The starting design is an antibody Fv that sits against the helices of a bacterial four helix bundle protein. All structures and binding outcomes described here come from computer models of the complex, not from measurements.

Target sequence: MEMKDGLEELRFYKMALELWDLCWGDTEILRKDFRGMEIAKQLIRSCGSISANIEEGYGRGFGKEYPHFLRIARGSARESKGWYQRSKFLLAADSINERCNTLDALIAMITKSIETLENKKR

Starting design: VH: QITLKESGPTLVKPTQTLTLTCTVSGFDMTHFGVNWIRQPPGKALEWLGVIRDDGGTNYNAAFMSRLTITKDNSKNQVVLTMNNMDPVDTATYYCARDGLPISTLYFGYWGQGTLVTVSS VL: DIQMTQSPSSLSASVGDRVTITCKASQDIDSLLAWYQQKPGKAPKLLIYDASLRVTGVPDRFSGSGYGTDFTFTISSLQPEDIATYFCQQSYDSTATFGQGTKLEIK

The two are predicted to dock like this:
Amino acid sequence: MEMKDGLEELRFYKMALELWDLCWGDTEILRKDFRGMEIAKQLIRSCGSISANIEEGYGRGFGKEYPHFLRIARGSARESKGWYQRSKFLLAADSINERCNTLDALIAMITKSIETLENKKR
Amino acid sequence: QITLKESGPTLVKPTQTLTLTCTVSGFDMTHFGVNWIRQPPGKALEWLGVIRDDGGTNYNAAFMSRLTITKDNSKNQVVLTMNNMDPVDTATYYCARDGLPISTLYFGYWGQGTLVTVSS
Amino acid sequence: DIQMTQSPSSLSASVGDRVTITCKASQDIDSLLAWYQQKPGKAPKLLIYDASLRVTGVPDRFSGSGYGTDFTFTISSLQPEDIATYFCQQSYDSTATFGQGTKLEIK
């Protein structure tokens, strides 16, 4: 029997990884315009930081450090939403709306997880 | 623009097999699942199943013995096959994309639906 | 198998009224619940996901709340274009189950 890593079972972590795959395609479109290239650099960093900080916090154990890294991931999600909104001249409106809905869901799920971890109740 | 459109026969005789095709546009089926949902006239929606981004399927237990969903990513097509049709299977059949938000089973984009009547 | 029970089955209200529809799950589904609007002859339209989050472009008068088994959908000030049937839908167990629907009419 193969044991799964508990991190792979987290809904918001799986969502962050899928968002990165979409961000990859989005930044391919953005990089074709010189202003879009600057947005692409920011999105690669901020979208990548969402899952990376979830991984970092999870890897350090569940003491006080995990909620700290979740707050960083949530901040990166908020930043990514801003960059997607600012992509309105280069990305299709439907794509931007979908990414923002996903980022809103990430922010909500991470917030609930922090509350549960710090308050012992959700 | 994300679109889905159902096509196939509108009349099927009892015991026959229904085959419906969903043609999709504006999104990549390697990132999103496509679902089949039906609605008998005047009744609630019934989820039939999904073919996921990775090609795996999950079916409603009530239908799984006679239901198959397949896809061809290169043709942008998803196919529903339902065996042994009965008049109670008369319904509007929809295909719908999930993943709003991504990795969730919420249906943000629907086809217009196609009415399938099962009668002699 | 998770069952979703909506109430009421039908509802009449006046323009400007606050409308409340409830949905009860047969087991704890966390916040994995959506609300849809369906007008006659049309496909459903997703309004609310994850119990409380509005899809972009959905008017602020539509809201949702709840966690666990009891969920509420609210229209804060009913408009004429809100005449429709409303459905809840769970997604907790990697399947989808819809409520029976609530038909909303204007008095």

Binder residues carry H: for the heavy chain or L: for the light chain, and target residues have no prefix. Numbering runs sequentially along each chain.

CDR-H3 lies at the center of the site. Together, H:Leu100, H:Pro101 and H:Ile102 cover the target's Met15, Glu18, Leu22, Asn101, Thr102 and Ala105. Glu98 touches H:Leu100 and makes a salt bridge with H:Arg97 and a hydrogen bond with H:Tyr109. On one flank, H:His31 and H:Phe32 rest against Leu22, and H:Asp53 lies near Glu18. On the other, L:Tyr49 and L:Thr56 hydrogen-bond to Asn101, L:Leu53 meets Ala105, and L:Leu32 reaches Arg11.

Each candidate is built from, and compared with, the best design so far, called the reference.

## Candidate 1: H:I102H/S103Y

Two neighbors in CDR-H3 become aromatic. H:Ile102 lies against Glu18, Leu22 and Thr102, with a backbone hydrogen bond to Thr102, while H:Ser103 only grazes Lys14, Met15 and Glu18.

Predicted affinity falls, and the starting design remains the reference. The model cannot place this candidate reliably, so its contacts are unknown. Two rings may crowd the loop against the helices, but either edit could be responsible.

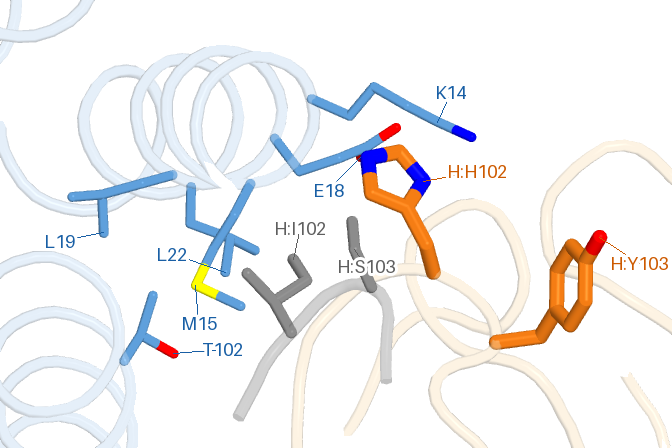
H:I102H/S103Y laid onto the reference pose, with old side chains in gray, new ones in orange, and target residues including Glu18, Leu22 and Thr102 in blue. Only one of the repeated predictions is pictured each time, with dashes for its possible hydrogen bonds; only those that persist from model to model count as bonds in the text.

## Candidate 2: H:Y109F

This edit removes the hydroxyl from H:Tyr109, a CDR-H3 residue that both leans on Glu98 and hydrogen-bonds to it.

Predicted binding is essentially unchanged, and the edit is not kept. The ring still meets Glu98, without the hydrogen bond. Elsewhere, L:Tyr67 gains contact with Lys112 and H:Leu100 loses contact with Glu98. The hydroxyl seems to add little, perhaps because water can satisfy the carboxylate equally well.

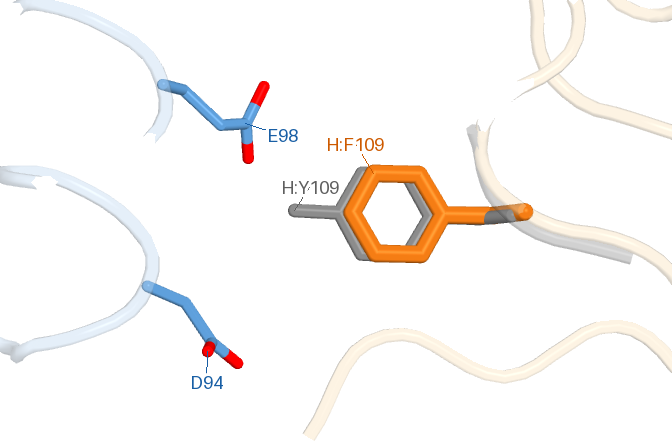
H:Y109F beside the target's Asp94 and Glu98.

## Candidate 3: H:F32V/I102W

H:Phe32 in CDR-H1 shrinks to valine, and H:Ile102 grows to tryptophan. Both original residues touch Leu22, and the isoleucine also meets Glu18 and Thr102.

The pair is expected to hurt and is set aside. No dependable binding geometry emerges. Valine may fall short of Leu22, or tryptophan may be too large for the space beside it.

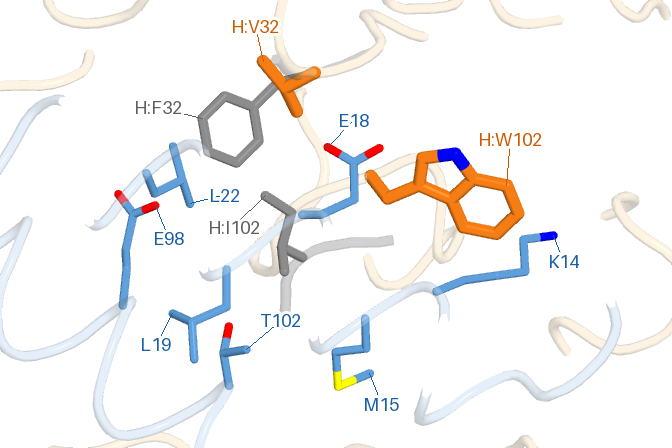
H:F32V/I102W laid onto the reference pose, near the target's Glu18, Leu22, Glu98 and Thr102.

## Candidate 4: H:D53H/I102V

Histidine replaces H:Asp53 in CDR-H2, whose negative charge sits close to that of Glu18. H:Ile102, against Glu18, Leu22 and Thr102, is trimmed by one carbon.

Predicted binding is improved, and this candidate becomes the reference. H:His53 just brushes Glu18, H:Val102 keeps the isoleucine's contacts and backbone hydrogen bond, and L:Tyr67 now meets Lys112. Relief of repulsion between two carboxylates is a plausible reason, although the valine's share cannot be separated.

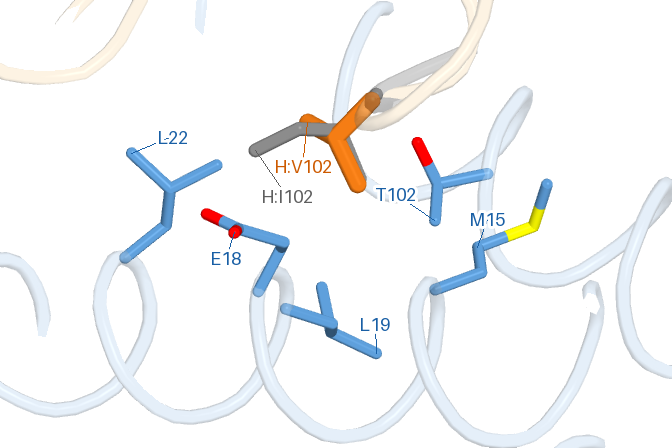
H:I102V among the target's Met15, Glu18, Leu19, Leu22 and Thr102.

## Candidate 5: L:L53F/T56S

Both edits are in CDR-L2. L:Leu53 rests on Ala105, and L:Thr56 lies against Asn97 while hydrogen-bonding to Asn101.

Computed binding goes down sharply, so neither edit is kept. The new contacts are uncertain. A rigid phenyl ring may fit poorly over Ala105, and serine, though it retains a hydroxyl, lacks the methyl group that may help seat threonine.

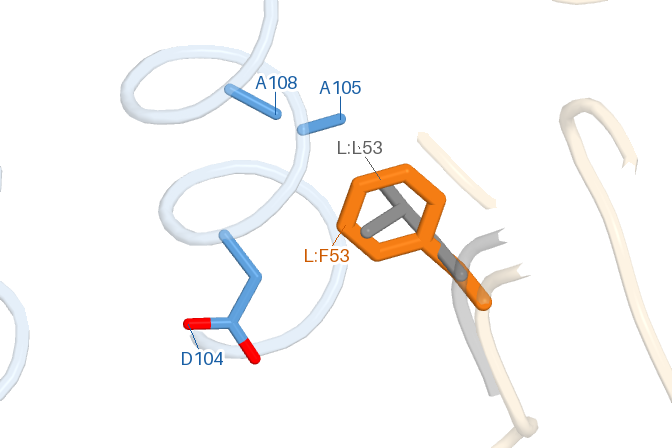
L:L53F near the target's Asp104, Ala105 and Ala108.

## Candidate 6: H:R97K/S103D

At the base of CDR-H3, lysine replaces H:Arg97, the salt-bridge partner of Glu98. Aspartate replaces H:Ser103, which skims Lys14, Met15 and Glu18.

Predicted affinity rises, and both edits join the reference. H:Lys97 keeps the salt bridge, and H:Asp103 lightly touches Arg11. The backbone of H:Ile2 gains a hydrogen bond to Asp94, H:Leu100 reaches Thr102, H:Pro101 trades Met15 and Ala105 for Glu18, and H:Val102 leaves Leu22. The gain may reflect this reseating or an attraction between aspartate and Arg11, and neither edit can be credited alone.

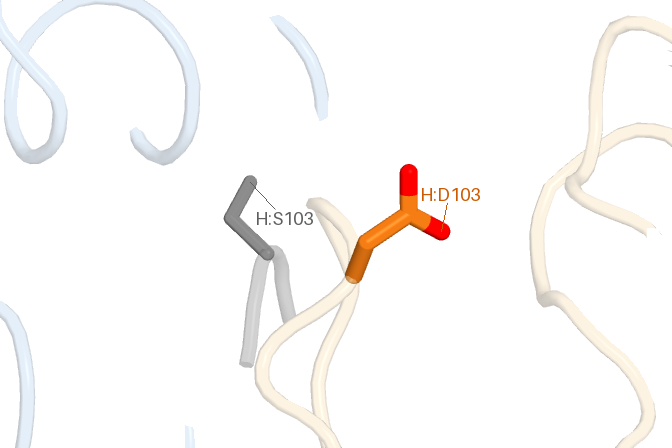
H:S103D, with the old binder laid onto the new pose and no target residue near enough to be drawn.

## Candidate 7: L:Y49S/R54K

The framework residue L:Tyr49 lies against Asn101 and hydrogen-bonds to its backbone. L:Arg54 in CDR-L2 has only marginal contact with the same asparagine.

These edits are predicted to destabilize the complex and are dropped. Neither new residue keeps a consistent contact with the target. Serine is probably too short to stand in for tyrosine, though the lysine may also contribute.

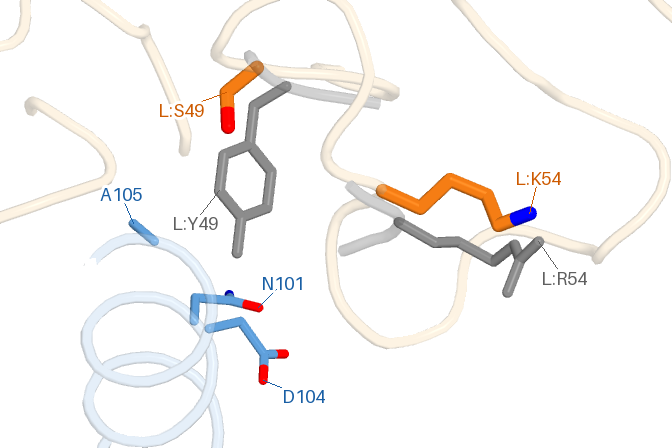
L:Y49S/R54K with the target's Asn101, Asp104 and Ala105.

## Candidate 8: L:D30N

L:Asp30 in CDR-L1 has no persistent contact with the target. Asparagine preserves its size and removes its charge.

Predicted binding is greatly reduced, and the aspartate stays. The candidate's placement is unresolved, and the contacts do not explain the result. A longer-range attraction to Lys112 or a role in loop shape is possible, but speculative.

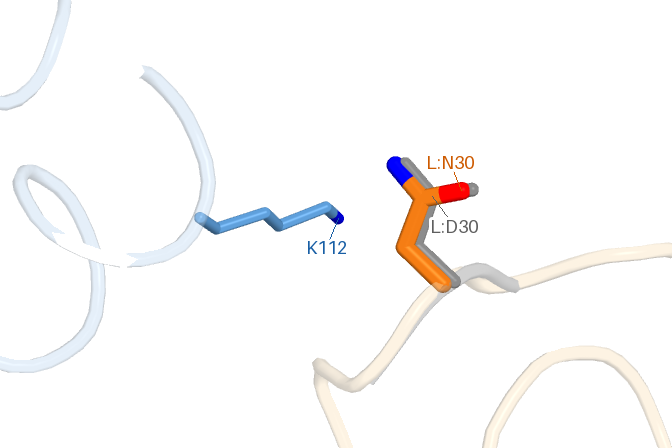
L:D30N laid onto the reference pose, with the target's Lys112.

## Candidate 9: H:L100G

Glycine removes the side chain of H:Leu100, which in the reference covers Met15, Asn101 and Thr102.

Predicted affinity falls steeply, and the edit is discarded. The model finds no clear way to seat the binder. Losing leucine probably leaves a gap in the nonpolar center of the interface, and glycine may also loosen CDR-H3.

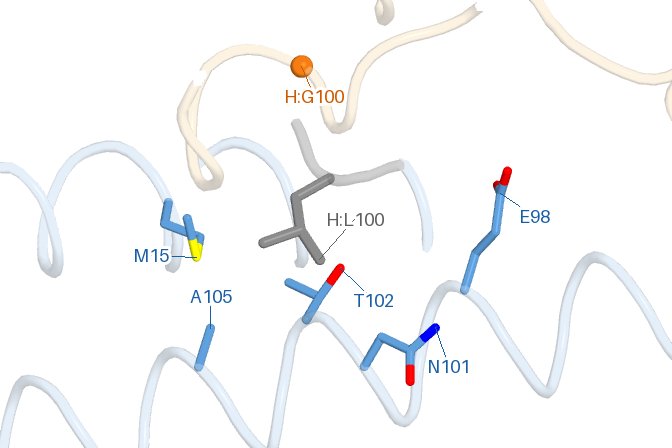
H:L100G laid onto the reference pose, among the target's Met15, Asn101, Thr102 and Ala105.

## Candidate 10: H:D103F/L:T56P

Phenylalanine replaces H:Asp103, which is just within reach of Arg11. Proline replaces L:Thr56, which touches Asn97 and hydrogen-bonds to Asn101 through both backbone and side chain.

The combination is expected to hurt badly, and the reference stands. The modeled contacts cannot be trusted, but proline has neither a backbone NH nor a hydroxyl, so it likely disrupts the bonds to Asn101. Losing the charge near Arg11 could matter too.

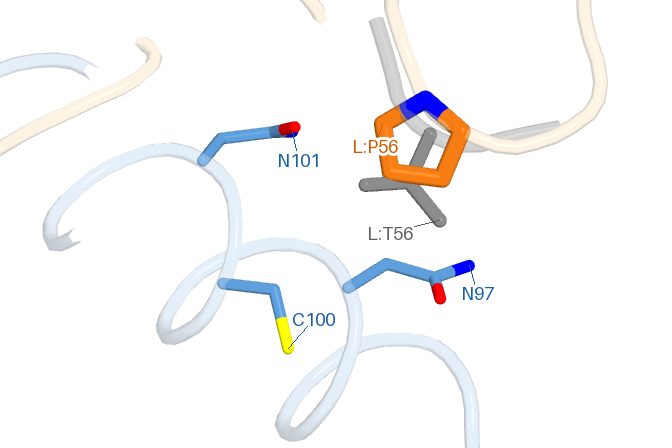
L:T56P laid onto the reference pose, beside the target's Asn97, Cys100 and Asn101.

## Candidate 11: H:D103E

H:Asp103, at the edge of the interface by Arg11, keeps its charge and lengthens by one methylene.

Computed binding goes far down, so aspartate is retained. There is no reliable structure, and the faint original contact does not account for so large a change. Negative charge alone is evidently not enough here; a short side chain may suit the loop's turn.

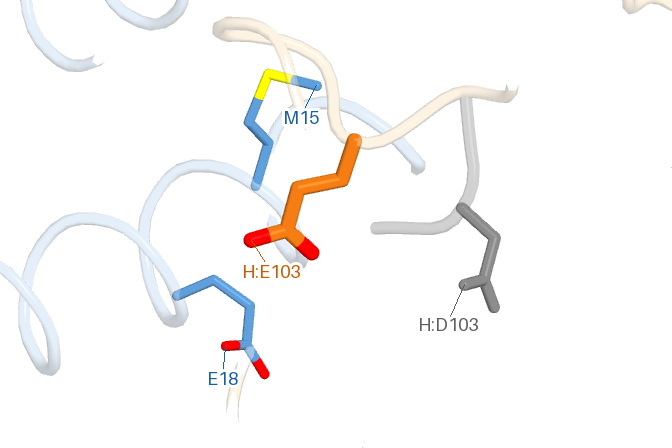
H:D103E laid onto the reference pose, near the target's Met15 and Glu18.

## Candidate 12: H:G99R/L100I

Arginine replaces H:Gly99 in CDR-H3, which scarcely meets Glu98. Next door, isoleucine replaces H:Leu100 over Met15, Asn101 and Thr102.

The pair is predicted to destabilize the complex severely and is not carried forward. How it would sit is unclear. Isoleucine branches closer to the backbone and may not reproduce leucine's fit, or arginine may be hard to accommodate near the positive H:Lys97.

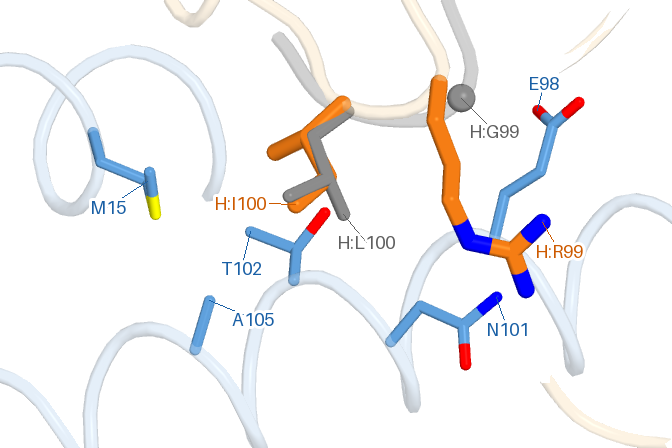
H:G99R/L100I with the target's Met15, Glu98, Asn101 and Thr102.

## Candidate 13: H:P101A

Alanine replaces H:Pro101, the CDR-H3 residue nestled against Glu18 and Thr102.

Predicted binding is much reduced, and the proline stays. The model does not settle on a trustworthy arrangement. Proline both supplies contact surface and restricts the backbone, so alanine may cost the loop some of its packing and its shape.

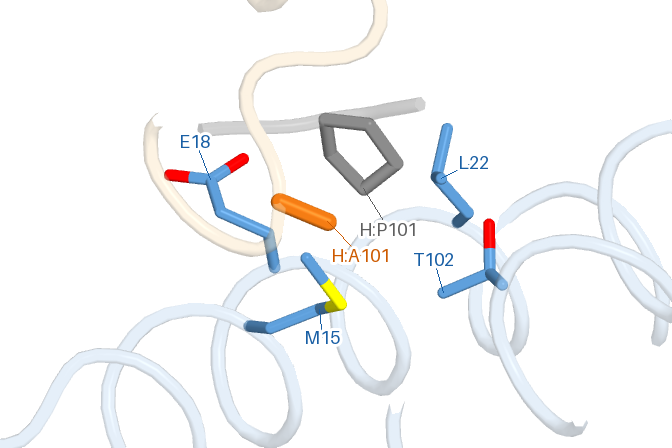
H:P101A laid onto the reference pose, facing the target's Met15, Glu18, Leu22 and Thr102.

## Candidate 14: H:T104Y/L:D30H

Tyrosine replaces H:Thr104, a CDR-H3 residue in glancing contact with Arg11 and Met15. Histidine replaces L:Asp30, which has no regular partner on the target.

Predicted affinity falls a long way, and both edits are dropped. The new interface is undetermined. Tyrosine may crowd the loop, but candidate 8 suggests that losing L:Asp30 could be enough by itself.

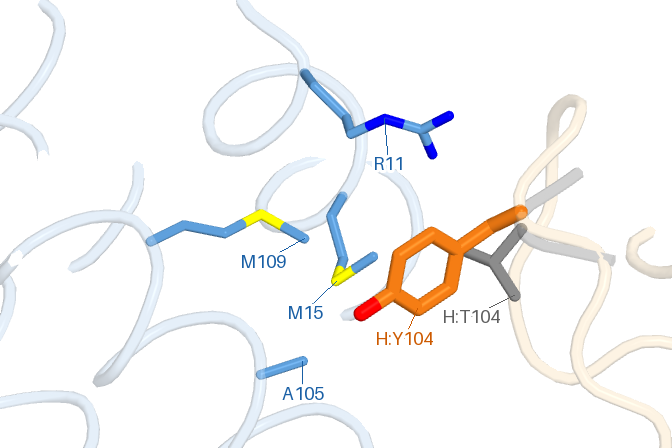
H:T104Y laid onto the reference pose, near the target's Arg11, Met15, Ala105 and Met109.

## Candidate 15: H:G99H/P101M

Histidine takes the place of H:Gly99, at the fringe of Glu98. Methionine takes that of H:Pro101, against Glu18 and Thr102.

Computed binding goes down heavily, leaving the reference as it was. No new contacts can be assigned with confidence. As in candidate 13, losing the proline ring is a likely cause, which leaves the histidine's own effect unknown.

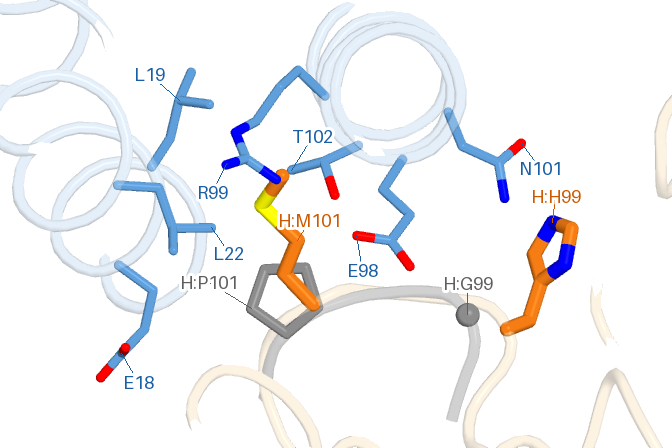
H:G99H/P101M among the target's Glu18, Leu22, Glu98, Asn101 and Thr102.

## Candidate 16: H:F32K/Y109H

Lysine replaces H:Phe32, which now lies against both Leu22 and Glu98. Histidine replaces H:Tyr109, which in this reference only brushes Asp94 and Glu98.

These edits are expected to hurt greatly and are not kept. The binder's position is too uncertain to show why. A charged, flexible lysine is probably a poor cover for Leu22, although the histidine could share the blame.

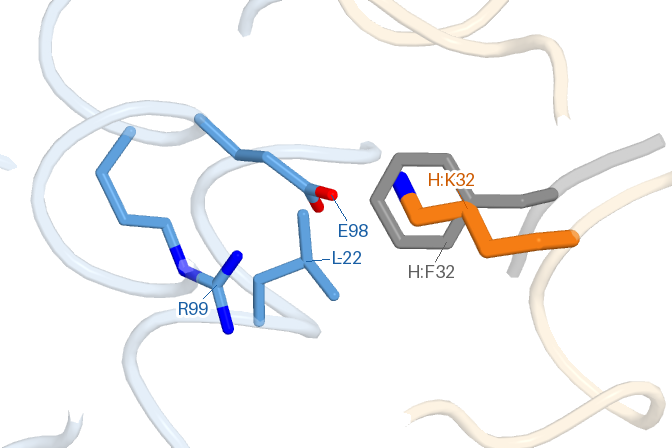
H:F32K beside the target's Leu22, Glu98 and Arg99.

## Candidate 17: H:G99L

Leucine adds a nonpolar side chain at H:Gly99, which has only slight contact with Glu98.

The edit is predicted to stabilize the complex, and the candidate becomes the reference. H:Leu99 rests against Asn101, and H:Leu100 gains contact with Ala105. Leucine probably fills unused space beside the helix. This position therefore does not require glycine, so the losses in candidates 12 and 15 may stem from their partner edits or from the polarity of arginine and histidine.

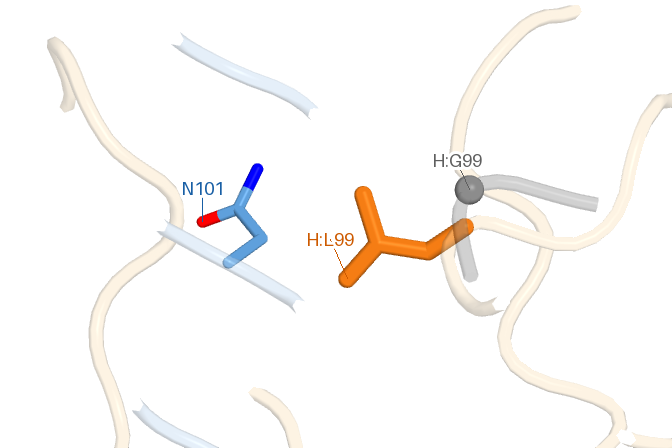
H:G99L next to the target's Asn101.

## The final design and what the target favors

Candidate 17 is the best of the series. It carries H:D53H/R97K/G99L/I102V/S103D with an unchanged light chain, and its predicted binding is far better than that of the starting design. Its modeled interface is only moderately certain.

Final design: VH: QITLKESGPTLVKPTQTLTLTCTVSGFDMTHFGVNWIRQPPGKALEWLGVIRHDGGTNYNAAFMSRLTITKDNSKNQVVLTMNNMDPVDTATYYCAKDLLPVDTLYFGYWGQGTLVTVSS VL: DIQMTQSPSSLSASVGDRVTITCKASQDIDSLLAWYQQKPGKAPKLLIYDASLRVTGVPDRFSGSGYGTDFTFTISSLQPEDIATYFCQQSYDSTATFGQGTKLEIK

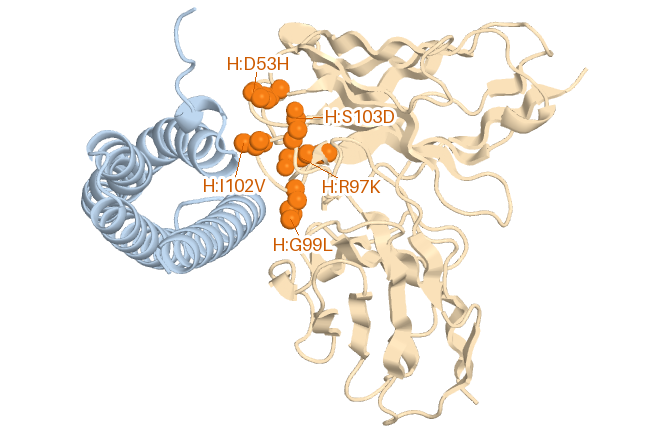
The whole final complex, with the target in pale blue, the binder in pale orange, and side chains that differ from the start as orange spheres.

The predictions favor a nonpolar CDR-H3 lying across the helices. In the final model, H:Leu99 meets Asn101, and H:Leu100 covers Met15, Asn101 and Ala105. H:Pro101 sits against Glu18, Leu22 and Thr102, while H:Val102 now lies toward Lys14 and Met15. Single edits support both leucines and the proline most directly. Beside them, the aromatic H:Phe32 covers Leu22 and Glu98, and H:His31 touches Asp21 and Leu22 while hydrogen-bonding to Glu18.

Around this center, the models favor matched polar partners: a positive H:Lys97 for Glu98, and hydrogen bonds from L:Tyr49 and L:Thr56 to Asn101. At the edges, L:Ser31 and L:Asp50 engage Lys112, and the H:Ile2 backbone bonds to Asp94. Aspartate is preferred at H:103 and L:30, although direct contacts explain neither preference.

The predictions argue against stripping H:Leu100, replacing H:Pro101, lengthening H:Asp103 or neutralizing L:Asp30. Less certainly, since the evidence comes from paired edits, they also disfavor an acid at H:53 facing Glu18, rings at H:102 through H:104, and the loss of H:Phe32, L:Tyr49 or L:Thr56.